# Side-chain substitutions in a minibinder against a Gordonia RlpA-like protein

The target is an RlpA-like protein double-psi beta-barrel domain-containing protein from Gordonia.

Target sequence: MRTALRTAVVTATATAAFTLVGSLNGEAHAAPQPPFPTGHYSGQLTGWSTPANAIWFGKDFTGATVINDTIAGRIVPADVYRANSVVNGRPVIVVDYARSGLPGIRDELTSDGRGGYNGIGVAGSTPALTFTLRR

Starting binder sequence: MSAKEIALRVIEELERQMEDEVEILKELKEDGDVDDEDIDKAISNIKKRYNIMMFYIYIFFYDPILELRGERRDYYERR

A model of the two together, with the target as the first chain:
Amino acid sequence: MRTALRTAVVTATATAAFTLVGSLNGEAHAAPQPPFPTGHYSGQLTGWSTPANAIWFGKDFTGATVINDTIAGRIVPADVYRANSVVNGRPVIVVDYARSGLPGIRDELTSDGRGGYNGIGVAGSTPALTFTLRR
Amino acid sequence: MSAKEIALRVIEELERQMEDEVEILKELKEDGDVDDEDIDKAISNIKKRYNIMMFYIYIFFYDPILELRGERRDYYERR
């Protein structure tokens, strides 16, 4: 059991590095545009980033802007627009933090099919953290 | 406790998580059951992912202009 579990973890971690590159290979059909978020969403960091749920709580969208709900209050405003993902080339909603002095830092949102979003935080072209947004 | 102090404690916890995972992989390397190259890749990937995640969290809670211009660059270059 221990050896099999440790082997599975090592293999999955190594494979995850290659998954980012492989996700850009599809070209059969253009993906649909994700719906534009409006209003308040409760946030949940997932995976390795779950300790940060102590400090980040969600996002409030107003038109083409958003602000983050955090333990420090409502901070780190961003611009919201549609673009292709810098990670896999597919259509996403971008949360662009350049207006907060963080050029090259963004979130990318895709629809979860239930009125919310699955998100990744991205530095440059590298995923940094994962989260969900729910009403 | 300030929001910045709490964010730094979160980052310290993430560092401990990373160190624990790296140690597990180093023990697995001693077993010889998995190719050393695959283990080395896993260690490198874990460190990269944790450092980027910690960087992203850190800049949310500090003045980004001062942090981007200044001394915090050294922390993120040491991956």

All structures and binding effects described here are model predictions, and experiments might show something different.

## Helix 1 and the margins of the interface

The first variant combines E21→D + I24→E + L28→I in the binder's first helix. In the starting design, which serves as the reference, E21 rests against target W48, L28 lies on target R6 and V10, and I24 has no consistent partner. Predicted binding is essentially unchanged, and the reference stays. The binder shifts on the target, with D21 only grazing W48, I28 only grazing V9 and E24 making no lasting contact. The original contacts probably contribute little, since they can loosen without a net cost.

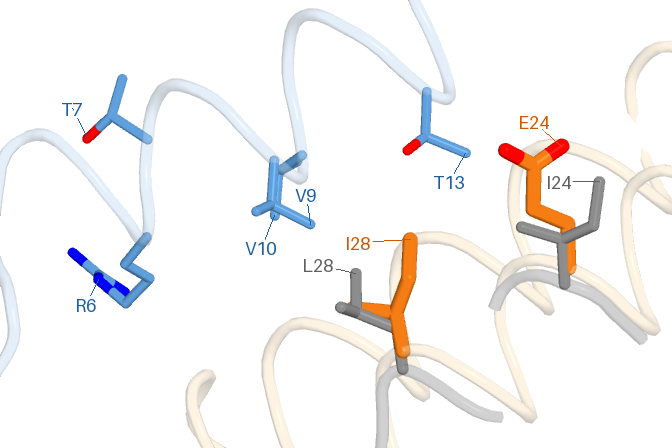
L28→I and I24→E near target R6, V9 and V10, with old side chains in gray, new ones in orange and target residues in blue. These views use one predicted model apiece and draw its polar contacts as dashes; a bond that most other predictions lack is treated as absent in the text.

F55→R replaces an aromatic residue of the binder's second helix that only brushes target I105. The substitution is predicted to weaken binding and is dropped. Arginine brushes I105 too, but the binder moves: its I6, Y56 and I59 lose packing against target I55, A128 and I105, respectively. New contacts elsewhere, including a hydrogen bond from binder Q17 to the backbone of target W48, apparently do not compensate. A charged group may be poorly suited to this nonpolar margin.

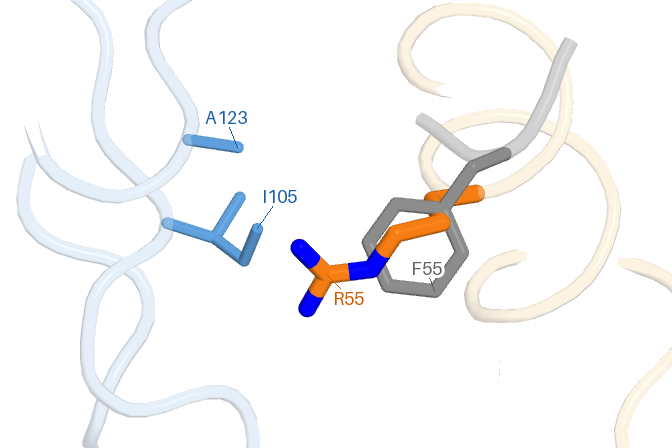
F55→R beside target I105 and A123.

In helix 1, E27→W puts a large ring in place of a glutamate that has only slight contact with target R6. The predicted effect is neutral, so the reference is retained. Tryptophan reaches R6 no better, which suggests that added bulk has little to pack against here.

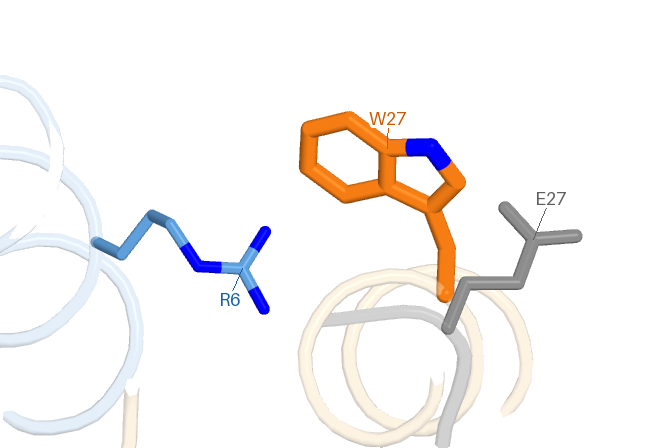
E27→W near target R6.

Q17→E alters a binder residue that lightly touches target W48 and P51. This variant comes out far behind in the prediction and is discarded. The model finds no reliable binding arrangement, so there are no new contacts to inspect. Glutamate is close to glutamine in shape, but it is charged and lacks the amide that donates hydrogen bonds. The bond to the W48 backbone seen with F55→R hints that this donor matters.

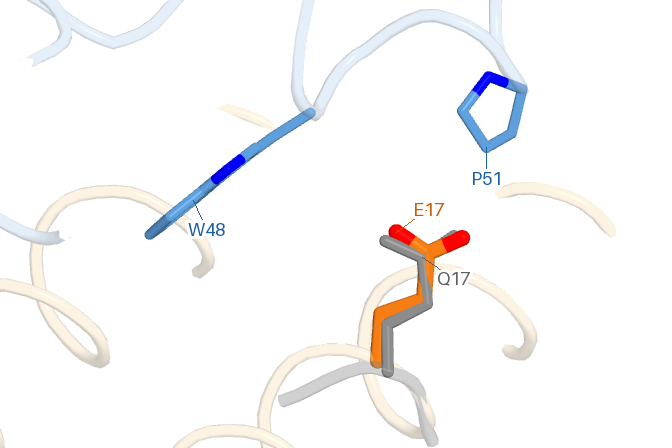
Q17→E beside target W48 and P51.

## Helix 2 and the surface around target W48 and D107

The next variant makes three substitutions in helix 2, N45→L + R49→Q + F60→K. Binder N45 has no regular partner, R49 lies against target W48, and F60 packs against target N68, V76 and Y97. Together they are predicted to strengthen binding greatly, and this design becomes the reference.

L45 remains out of contact. Q49 keeps the packing on W48 and adds hydrogen bonds to the backbone of target P127 and A128. K60 lies against Y97, hydrogen-bonds to it and forms a salt bridge with target D107, although it also approaches the like charge of target K59. As the binder repositions, its Q17 bonds to the W48 backbone and its M53 reaches target L129, while helix 1 trades contacts with target I55 and A72 for one with A54. The new polar bonds are a plausible source of the gain, but this variant cannot apportion it among the substitutions.

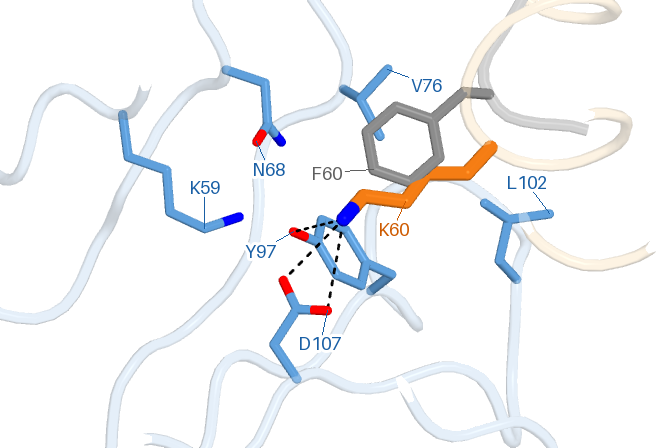
F60→K among target K59, N68, V76, Y97, L102 and D107.

Binder M53 now sits against target W48, S49 and L129, and M53→F tests a ring in that space. The predicted effect is strongly negative, and methionine is kept. No dependable model of the complex emerges. Both residues are hydrophobic, so shape is the likely problem: a flexible methionine can thread between neighbors where a broad, rigid ring may not fit.

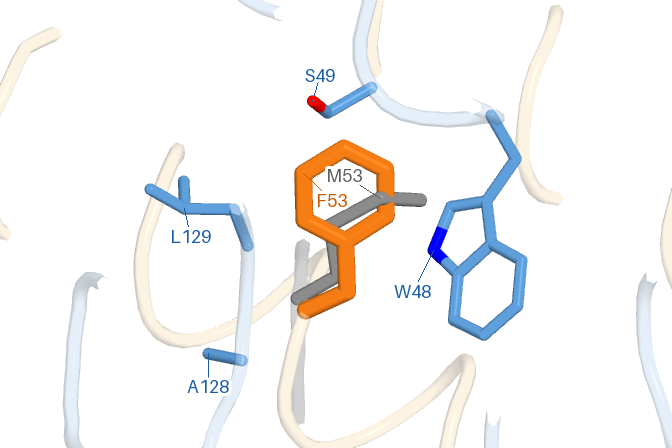
M53→F with target W48, S49, A128 and L129.

E21→V + I24→V + E27→I places three branched hydrophobic residues on helix 1. In the reference, E21 just reaches target W48, while I24 and E27 have no stable contacts. The combination is predicted to impair binding and is not carried forward. V21 does pack against W48, but V24 and I27 find no partner. Binder F55 and P64 gain contacts with target A123 and I75, while binder Q49 loses its packing on W48 and I6 leaves target A54. These exchanges do not clearly explain the result, though branched residues are generally less favorable to a helix than glutamate.

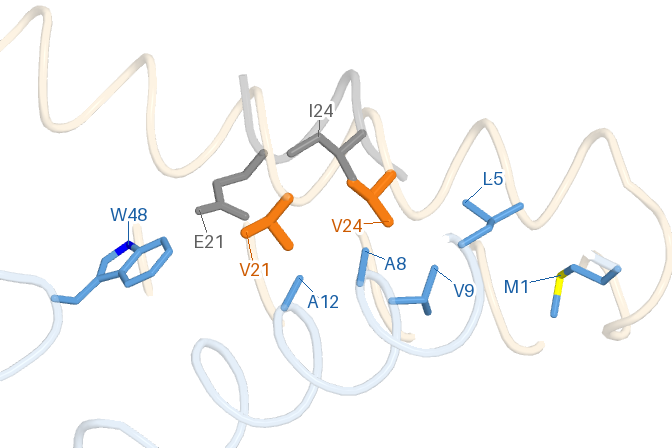
I24→V and E21→V near target L5, A8, V9, A12 and W48.

I57→N introduces a polar amide where the binder's second helix packs against target L129. In the prediction it falls far behind the reference and is rejected. The binder can no longer be placed with confidence. Asparagine probably removes useful hydrophobic packing while bringing polar atoms into a largely nonpolar environment.

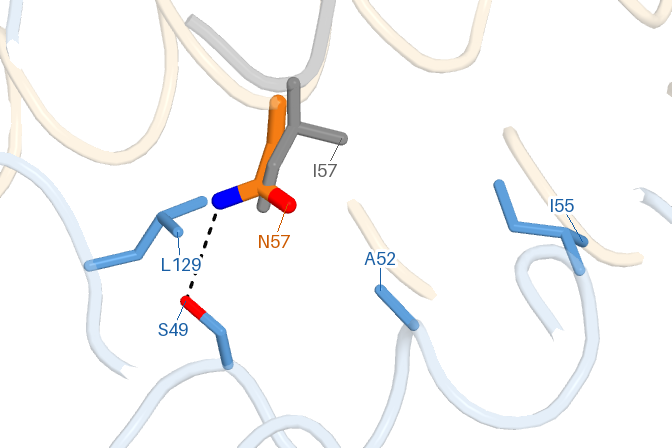
I57→N near target S49, A52, I55 and L129.

Q17→Y + I46→N + Q49→M changes three binder residues that all contact target W48. Q17 bonds to its backbone and rests on target P51, I46 packs against it, and Q49 both packs against it and bonds to the P127 and A128 backbone. The set is predicted to weaken binding severely, so the reference stands. Again the model yields no trustworthy complex. Removing both glutamine amides and a hydrophobic contact could dismantle this part of the interface, but no single substitution can be blamed.

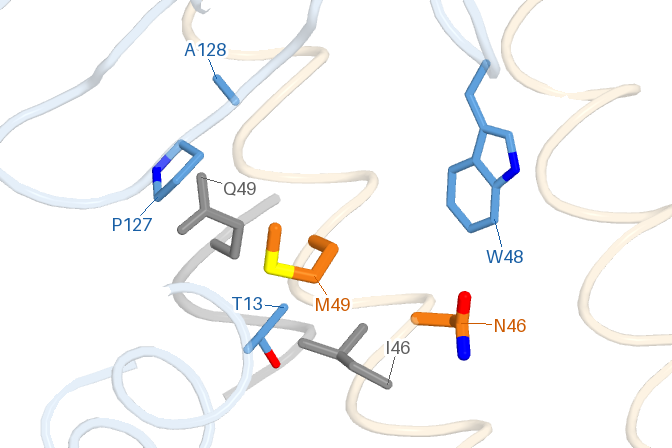
Q49→M and I46→N with target T13, W48, P127 and A128.

## The far end of helix 2 and the following loop

In D31→Y + F55→L + P64→Y, binder D31 starts without a steady partner, F55 skims target I105, and P64 rests on target V76. The variant comes out level in the prediction and is not adopted. Y31 and L55 make no persistent contact, whereas Y64 packs against target I75 and V76 and hydrogen-bonds to S100. Binder F61 also gains target V76, and binder Y62 and I65 gain target I55. The richer interface brings no net benefit, for reasons the contacts leave unclear.

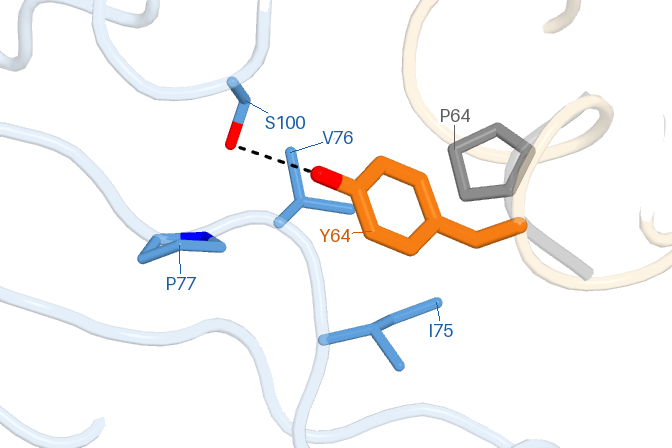
P64→Y with target I75, V76, P77 and S100.

L68→F enlarges a residue in the binder's loop that lies against target I75. It is predicted to improve binding, and the variant becomes the new reference. Phenylalanine keeps the same partner and may cover it more fully. The effect could also be partly indirect, since binder V10 regains target I55 and binder F55 settles on target A123, while binder I6 leaves target A54.

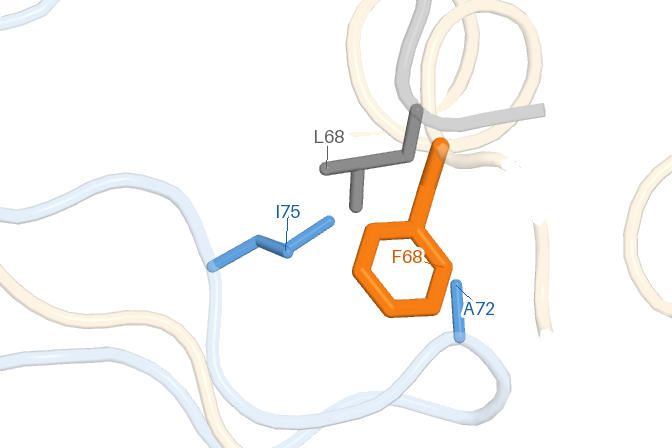
L68→F beside target A72 and I75.

## Helix 2 along the target's strands, and outlying positions

The next combination is D31→E + Y56→I + K60→F. Binder D31 has only a glancing contact with target R2. Y56 lies across target I105, G121, A128 and L129 and hydrogen-bonds to D107, while K60 engages Y97 and D107, close to target K59. The predicted effect is large and negative, and the substitutions are dropped.

E31 has no stable partner, I56 hardly reaches I105, and F60 packs against target V76 and L102. The binder shifts, gaining contacts with target I55, A72 and I75 but losing some with A123, T126 and L129. Neither new residue in helix 2 can bond to D107, which is a likely cause, although their separate costs are unresolved here.

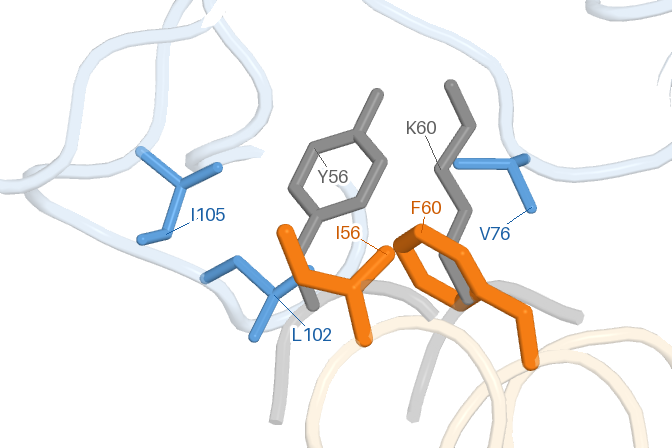
K60→F and Y56→I near target V76, L102 and I105, with the old binder superimposed on the new pose.

E77→D shortens a side chain near the binder's C terminus that has no regular contact with the target. The prediction shows no appreciable change, and E77 is retained. Aspartate also stays clear of the target, as might be expected of a conservative change outside the interface.

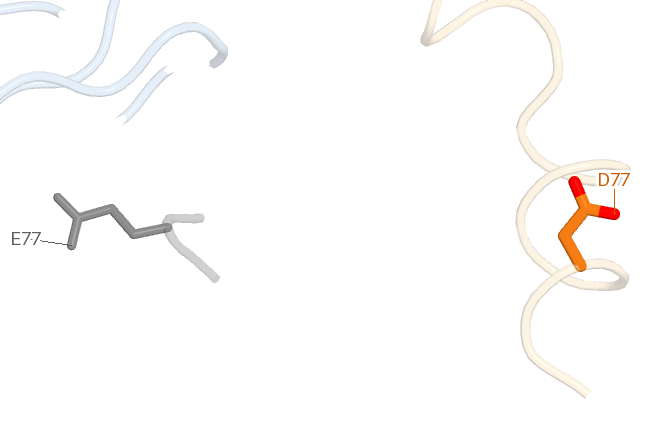
E77→D, with the old binder superimposed on the new pose and no target residue near enough to draw.

K60→F alone restores the binder's starting residue, replacing the lysine that bonds to target Y97 and D107. The reversion is predicted to impair binding greatly, so K60 stays. Phenylalanine returns to its original neighbors, target N68, V76 and Y97, and the binder shifts. Despite some new contacts, including a bond from binder Y56 to the backbone of target R106, binder M53 and I57 lose target L129 and binder F61 loses target W56. This variant isolates the value of K60, whose polar bonds probably hold helix 2 in position and outweigh any repulsion from target K59.

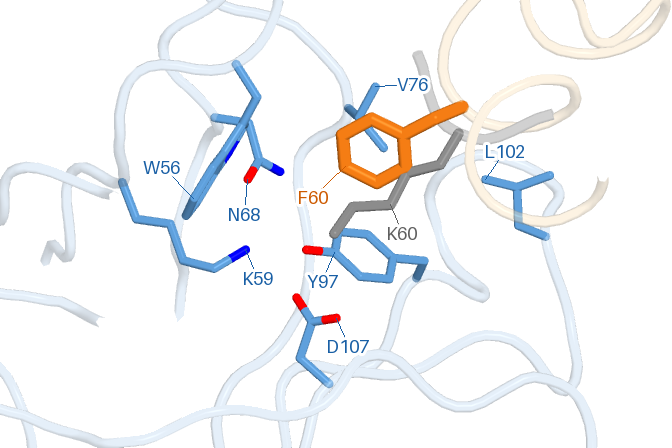
K60→F among target W56, K59, N68, V76, Y97 and D107.

F55→R is now tried on the current reference, where binder F55 packs against target A123. It comes out behind in the prediction and is set aside. Arginine holds no contact, and binder F61 loses target N68, although binder Q49 and K60 gain target L20 and I105. Arginine was also unfavorable when F55 scarcely touched the target, whereas leucine was tolerated in a combination, so the charge may matter more than the lost ring.

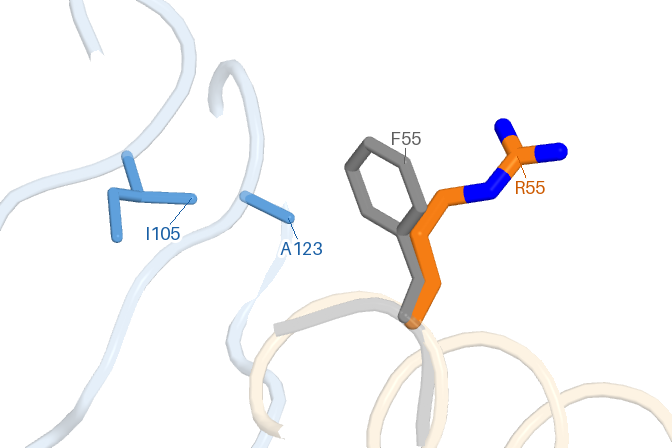
F55→R near target I105 and A123.

E21→D + I24→E + F55→R joins that substitution to two in helix 1. Of the original binder residues, only F55 has a steady partner, target A123. The variant is predicted to weaken binding, leaving the reference in place. D21 grazes target W48, while E24 and R55 make no lasting contact. Binder K60 gains target I105, but binder V10 and F61 lose target I55 and N68. The outcome resembles that of F55→R alone, suggesting that the acidic substitutions do little to offset it.

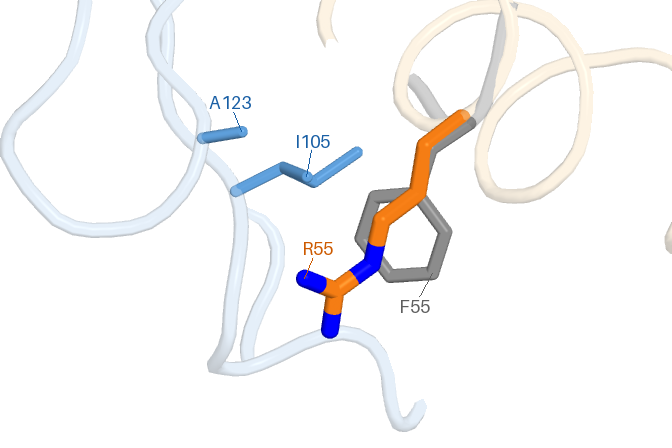
F55→R, from the combined variant, near target I105 and A123.

## What the target wants from a binder

The best design carries N45→L + R49→Q + F60→K + L68→F. It comes out far ahead of the starting design in the prediction, with a confidently modelled interface.

Final binder sequence: MSAKEIALRVIEELERQMEDEVEILKELKEDGDVDDEDIDKAISLIKKQYNIMMFYIYIKFYDPILEFRGERRDYYERR

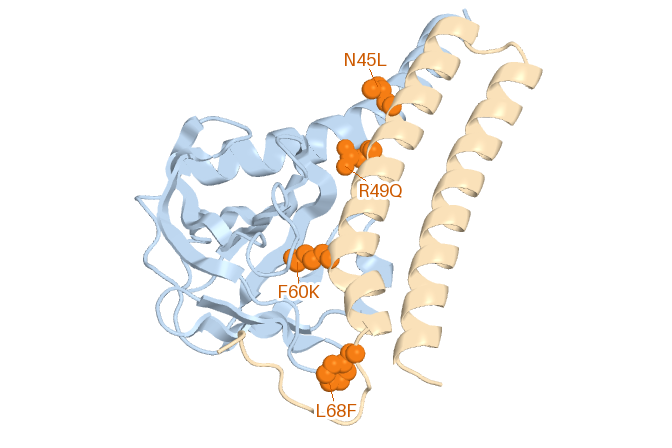
The final complex, with the target in pale blue, the binder in pale orange and side chains that differ from the start as orange spheres.

The predictions favor hydrophobic packing held in place by well-positioned polar bonds. The clearest polar preference is for lysine at binder position 60, facing target Y97 and D107. Binder Y56 also bonds to D107 while covering target I105, A128 and L129, although it was only changed in combination.

Around target W48, the favored binder has glutamine at 17 to bond to the backbone, flexible methionine at 53 and hydrophobic isoleucine at 57, the latter two reaching target L129. Binder I46 and Q49 complete this patch, but neither was tested alone. At the margins, the predictions prefer phenylalanine to leucine at binder position 68, against target I75, and a nonpolar residue at 55.

The substitutions to avoid, on these predictions, are glutamate at binder position 17, phenylalanine at 53 or 60, asparagine at 57 and arginine at 55. Changes at outlying binder positions 21, 24, 27, 28, 31 and 77 bring no predicted gain in the variants tried, and adding contacts does not by itself make a design better.